Scientist: Our target is ribonuclease H, which cuts the RNA in RNA–DNA hybrids. Where does the 93-residue minibinder sit?

Colleague: It pairs with a target strand and leans on neighbouring helices. All structures and binding changes here are computed predictions, not observations.

Scientist: The target sequence is: MKTQLYTDGACRGNPGVGGWGVLIKHANSETELLGYERNTTNNRMELMAAIQGIQATENDFKEIVVYTDSQYVCNGITQWVKKWKENGWKTASGKPVKNDDLWLTLDQLCATHCVKWEWVRGHSGNVGNERADQLANLAIDRFFGLDAEKD

The starting binder is: MLGNRKFLRKLKESKALKIMITRDKKTNDYTIKIPREGIDKISDKDVRDFLKFMRRIFGDDDVKMKRKKGVLVIHIKNVEKDDFYRKFEEVLQ

This is the structural model for those sequences.
Amino acid sequence: MKTQLYTDGACRGNPGVGGWGVLIKHANSETELLGYERNTTNNRMELMAAIQGIQATENDFKEIVVYTDSQYVCNGITQWVKKWKENGWKTASGKPVKNDDLWLTLDQLCATHCVKWEWVRGHSGNVGNERADQLANLAIDRFFGLDAEKD
Amino acid sequence: MLGNRKFLRKLKESKALKIMITRDKKTNDYTIKIPREGIDKISDKDVRDFLKFMRRIFGDDDVKMKRKKGVLVIHIKNVEKDDFYRKFEEVLQ
Repeated sequence: MKTQLYTDGACRGNPGVGGWGVLIKHANSETELLGYERNTTNNRMELMAAIQGIQATENDFKEIVVYTDSQYVCNGITQWVKKWKENGWKTASGKPVKNDDLWLTLDQLCATHCVKWEWVRGHSGNVGNERADQLANLAIDRFFGLDAEKD
Repeated sequence: MLGNRKFLRKLKESKALKIMITRDKKTNDYTIKIPREGIDKISDKDVRDFLKFMRRIFGDDDVKMKRKKGVLVIHIKNVEKDDFYRKFEEVLQ
């Protein structure tokens, strides 16, 4: 049976307070993850959601399907990571690739888990990704952002 | 409604926080896990006070909490999915 991961990231500002959310569907359970980081970016939160989602699954040889609407993640997985692995995770100018810490982690998780990616369009009505979006914003709004400003 | 305020304030002091919420579809039992990094400044008294507050919201016999290898684990018995998140949002206020 396939495990389905729905992921989303959000960020208030660039940089700013960010949140990430994951819905993991199994046959007999659902797991929801959420978290926040101070002083981050939307792209980092999109990566974090995928990383945290995959890390929370058992490596049981079954396929993990990750649903994301992040074009950034899509481009990295389908195009950029292969080249970065060949050149030592450096840009043409020799500087570290942006977000290389998270990309390296994600690449290693994909090598140790059976991961399939499904690229979804934002606002497409995918209930799982809408839930992941809600979790990301819950992390920001209720734990770590907007209520503190009233003081 | 301020009884959980110290616990939540200490959670909010961390630079990053992760919360895992698992629902068993057969029982509607919930397990909430908060890893060490989010709770390292939270005392056992803070946990006991938070437990009392959680029990007021979810039911006296329906909530158990423990620390396991630095992870705070909260078990909540038999809560309908929509009720869980309504009550969870109330806790977070």

Mutations are in the binder, and the contact partners we name are the target's. Each mutant is built on and compared with the template, our best design so far.

Take serine 14 to alanine, methionine 20 to arginine and lysine 26 to glutamate. The serine's backbone bonds to Tyr36, the methionine lies against Thr31 and Leu33, and the lysine grazes Asn28. Is recognition compromised?

Colleague: Yes, predicted recognition suffers. Arginine keeps the packing and bonds to Ala56's backbone, but position 14 loses its hydrogen bond, which may contribute.

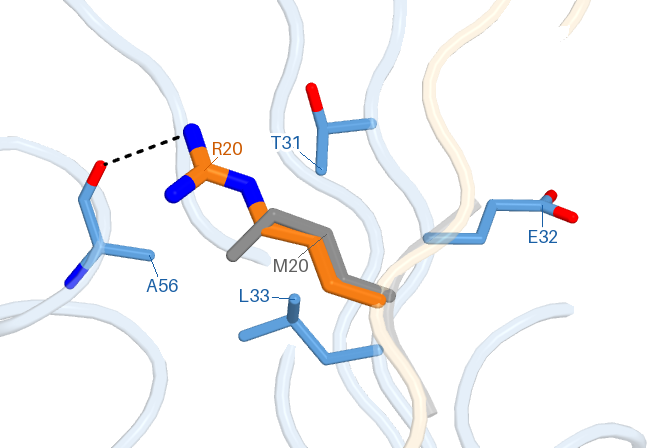
Methionine 20 to arginine near Thr31, Leu33 and Ala56, with the old side chain gray, the new orange and target residues blue. Here and below, any dashes link polar atoms that lie close in one sampled model; the discussion ignores those that don't recur across predictions.

Scientist: Threonine 22 hydrogen-bonds to Thr31, and leucine 92 rests on Arg142 and Phe143. If I introduce threonine 22 to valine and leucine 92 to asparagine, does binding go down?

Colleague: Yes, predicted binding drops sharply. Valine still touches Thr31, but asparagine finds no lasting partner, probably loosening the hold on the target helix.

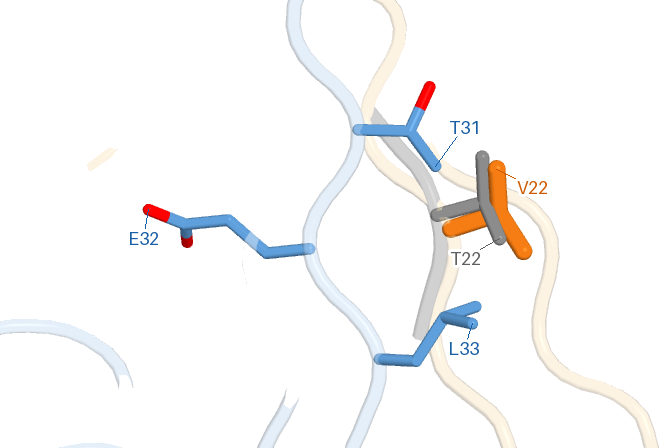
Threonine 22 to valine near Thr31, with the old binder overlaid on the new pose.

Scientist: Lysines 12 and 15 make backbone bonds to Arg38, the former also contacting Tyr36 and Phe143. Does changing lysine 12 to arginine, lysine 15 to proline and threonine 22 to valine reduce binding?

Colleague: No, modelled binding holds, and the template stays. Both Arg38 bonds survive, and arginine reaches the backbone of Arg142 and Phe143, perhaps offsetting its lost Tyr36 bond.

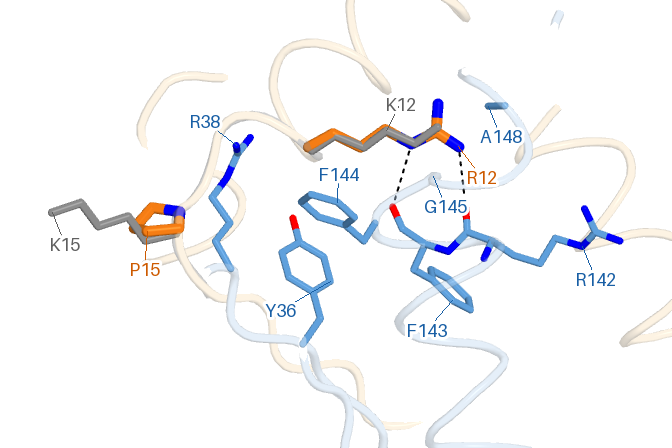
Lysine 12 to arginine and lysine 15 to proline near Arg38, Arg142 and Phe143.

Scientist: Isoleucine 19 touches Leu34 and Phe143, while glutamate 89 salt-bridges Arg142. Which way, if any, would isoleucine 19 to tyrosine and glutamate 89 to arginine move binding?

Colleague: Steeply downward, in the prediction. The Leu34 packing and the salt bridge disappear. Tyrosine may be too bulky, and arginine brings like charges together.

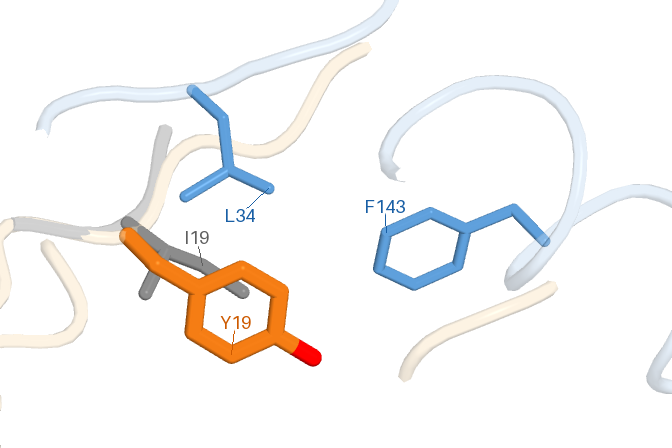
Isoleucine 19 to tyrosine beside Leu34 and Phe143.

Scientist: Leucine 17 lies against Tyr36 and Phe143, arginine 23 salt-bridges Glu30, and phenylalanine 88 brushes Phe143. Do leucine 17 to lysine, arginine 23 to lysine and phenylalanine 88 to histidine improve on the template?

Colleague: No, predicted binding declines greatly. The binder cannot be placed reliably, so contacts offer no explanation.

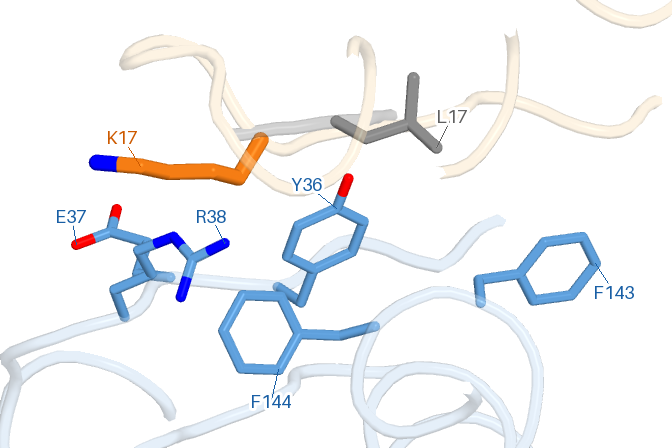
Leucine 17 to lysine, with Tyr36 and Phe143.

Scientist: Consider leucine 17 to histidine, isoleucine 21 to asparagine and glutamine 93 to tyrosine. The isoleucine pairs backbones with Glu32, and the glutamine skims Arg142. Is recognition compromised?

Colleague: No, computed recognition is about unchanged, so the template stays. Histidine keeps Tyr36 but loses Phe143, and asparagine preserves the pairing. Tyrosine may compensate by reaching Glu32, Leu34, Leu135 and Leu138.

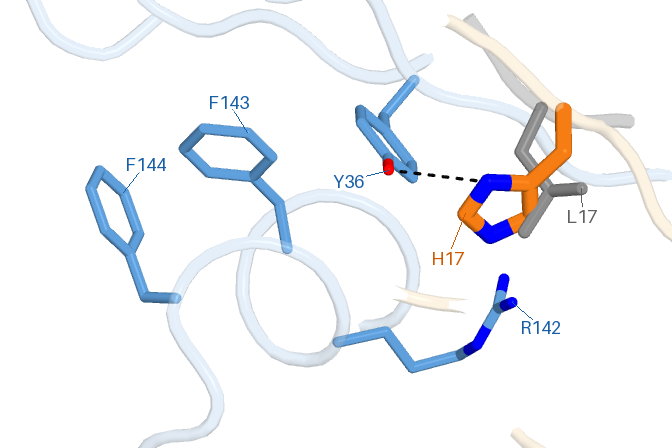
Leucine 17 to histidine near Tyr36 and Phe143.

Scientist: Aspartate 24 hardly reaches Asn28. If I combine aspartate 24 to asparagine with threonine 22 to valine, does binding go down?

Colleague: Yes, it is predicted to drop. Valine trades the Thr31 bond for packing, and binder Lys25 loses its bond to His26. Since valine was tolerated earlier, the cause is unclear.

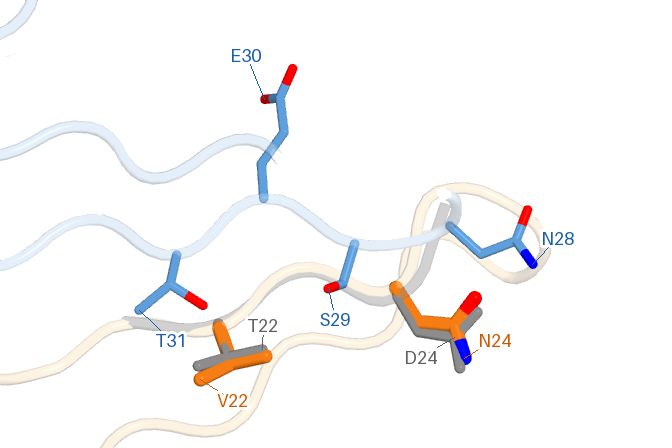
Threonine 22 to valine and aspartate 24 to asparagine along Asn28 to Thr31.

Scientist: Lysine 18 touches Trp20 and bonds to Gln52. Does lysine 18 to aspartate, with arginine 23 to phenylalanine and lysine 26 to proline, reduce binding?

Colleague: Yes, it greatly reduces modelled binding. The binder shifts, losing the Gln52 bond and position 23's salt bridge and pairing with Glu30. Those links probably help align the strand.

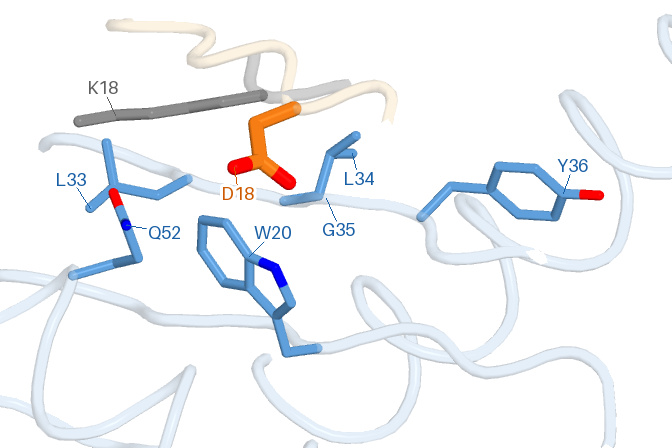
Lysine 18 to aspartate near Trp20 and Gln52.

Scientist: Back at two residues bonded to Tyr36, where would lysine 12 to arginine and serine 14 to alanine move binding?

Colleague: Predicted binding stays put, as does the template. Both Tyr36 bonds persist, plausibly because they use the binder's backbone.

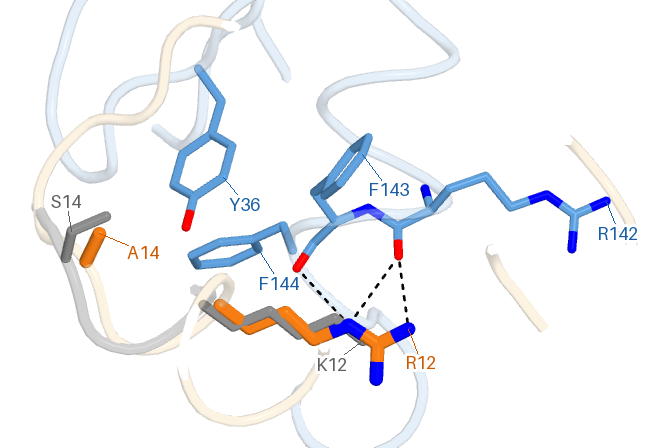
Lysine 12 to arginine and serine 14 to alanine near Tyr36 and Phe143.

Scientist: Now take lysine 12 to arginine, isoleucine 19 to alanine and phenylalanine 88 to tryptophan. All three originals meet Phe143, the last only faintly. Has binding improved?

Colleague: Yes, predicted binding improves, and this becomes the template. Arginine touches Glu149, alanine nestles against Phe143 and Phe144, and tryptophan presses on Phe143 while bonding to its backbone. A small residue and a larger ring may fit together better here, though no mutation can be credited alone.

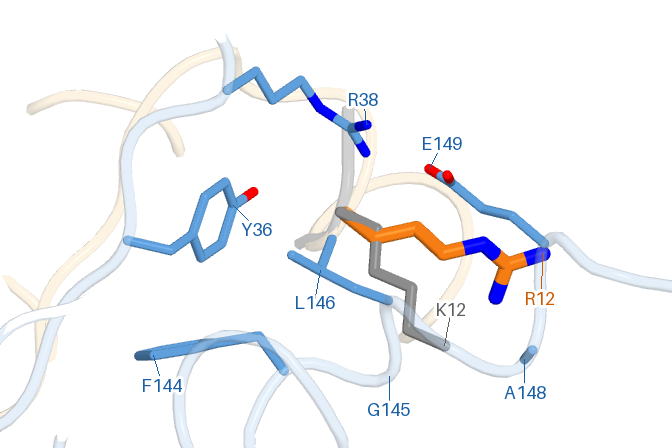
Lysine 12 to arginine near Arg38 and Glu149.

Scientist: Alanine 19 and isoleucine 21 pair with Leu34 and Glu32. Do alanine 19 to valine and isoleucine 21 to leucine compromise recognition?

Colleague: Yes, severely, in the model. They now pair with Tyr36 and Leu34, so the strand has slipped two residues. Side-chain shape apparently helps set its register.

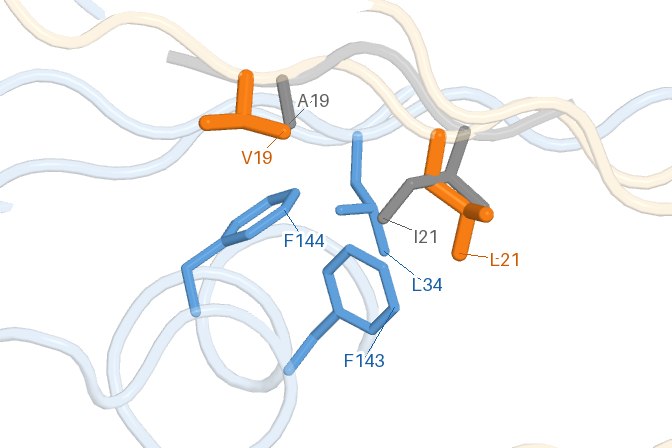
Alanine 19 to valine and isoleucine 21 to leucine near Leu34, Phe143 and Phe144, with the old binder overlaid on the new pose.

Scientist: Alanine 16 touches Glu37, aspartate 24 grazes Asn28 and Ser29, and leucine 92 meets Phe143. With alanine 16 to proline, aspartate 24 to leucine and leucine 92 to proline, does binding go down?

Colleague: Yes, predicted binding plunges. Neither proline keeps a stable contact. Lacking a backbone amide hydrogen, they may disturb the strand at 16 and the helix at 92.

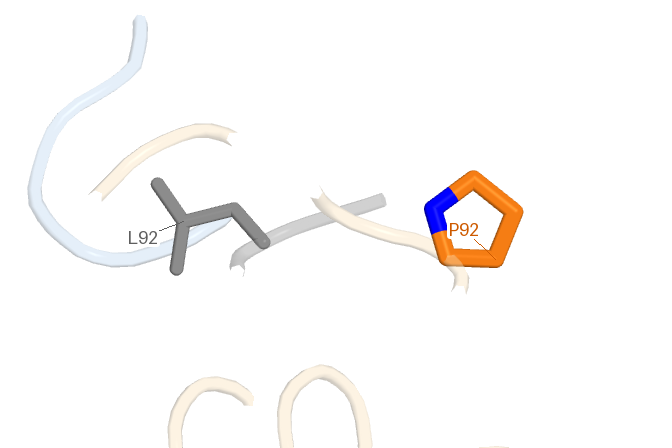
Leucine 92 to proline, with the old binder overlaid on the new pose and no target residue near enough to draw.

Scientist: Leucine 17 now lies against Tyr36 and Phe144. Does leucine 17 to lysine, with aspartate 24 to proline, reduce binding?

Colleague: Yes, computed binding falls a long way. Lysine gains a salt bridge to Glu37 but abandons both rings, and nearby backbone bonds to Arg38 vanish. The charge pair seems a poor substitute, though proline may also hurt.

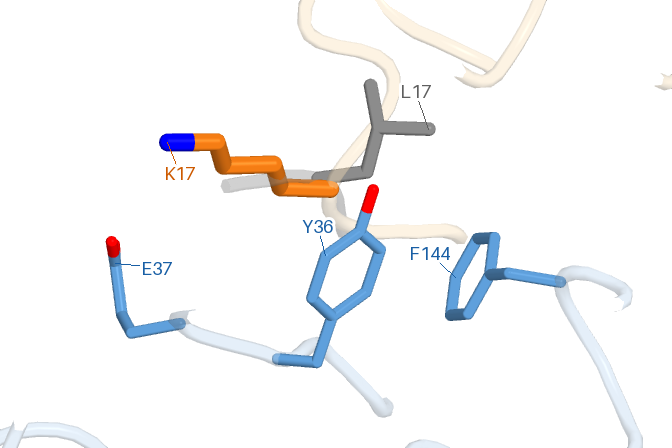
Leucine 17 to lysine near Tyr36, Glu37 and Phe144.

Scientist: Tyrosine 85 bonds to Glu32 and touches Arg131, Leu138 and Phe143. Which way would tyrosine 85 to asparagine and leucine 17 to tryptophan move binding?

Colleague: Far downward, by prediction. Tryptophan retains Tyr36, but asparagine only brushes Arg131. It is probably too short to span the target's strand and helix.

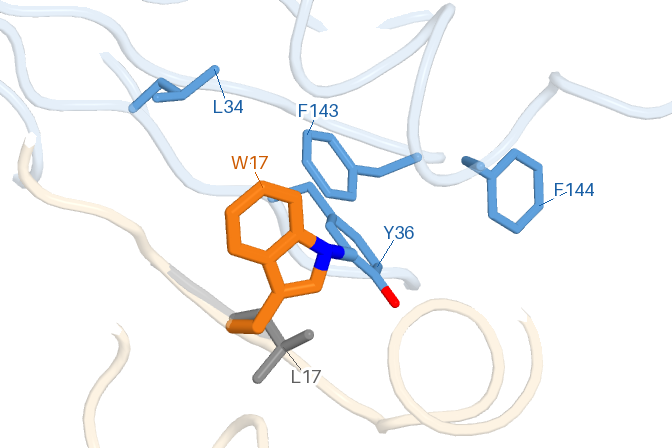
Leucine 17 to tryptophan near Tyr36, Phe143 and Phe144.

Scientist: Threonine 22 still bonds to Thr31, and leucine 92 rests on Phe143. Do threonine 22 to valine and leucine 92 to glutamine improve on the template?

Colleague: Yes, predicted binding improves, and both are kept. Valine sits against Thr31, while glutamine bonds to the backbone of Arg142 and Phe143. Its extra length may reach where asparagine could not, although the templates differed.

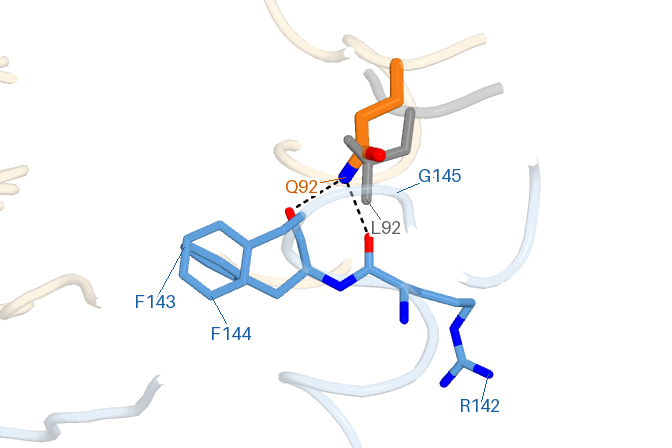
Leucine 92 to glutamine near Arg142 and Phe143.

Scientist: Which design is best overall?

Colleague: That one, predicted to bind far better than the start. It carries binder Arg12, Ala19, Val22, Trp88 and Gln92: MLGNRKFLRKLRESKALKAMIVRDKKTNDYTIKIPREGIDKISDKDVRDFLKFMRRIFGDDDVKMKRKKGVLVIHIKNVEKDDFYRKWEEVQQ

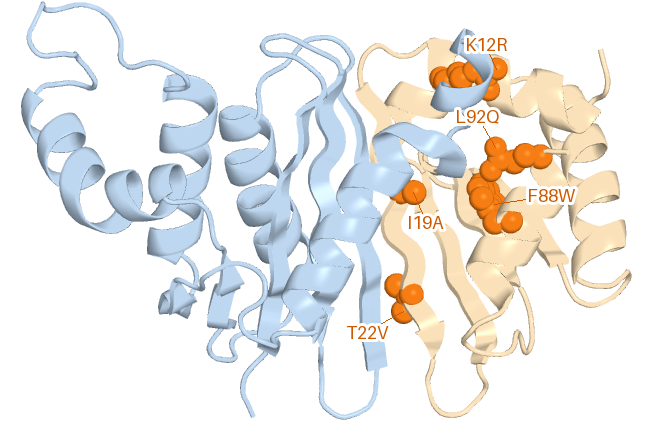
The final complex, with the target pale blue, the binder pale orange and changed side chains as orange spheres.

Scientist: What does this target want from a binder?

Colleague: The predictions favor a strand whose positions 17, 19, 21 and 23 pair with target Tyr36, Leu34, Glu32 and Glu30. Around target Phe143 and Phe144, they favor snug nonpolar packing: leucine at 17, alanine at 19 and isoleucine at 21, together with tryptophan at 88.

Long polar side chains complete the modelled interface: arginines at 12 and 23 for target Glu149 and Glu30, lysine at 18 for Gln52, tyrosine at 85 for Glu32, and glutamine at 92 for the target helix's backbone.

Because mutations came in groups, the warnings are tentative. The predictions disfavor lysine at 17, tyrosine at 19, asparagine at 85 or 92, prolines within the pairing strand or contacting helix, and substitutions that shift the strand's register.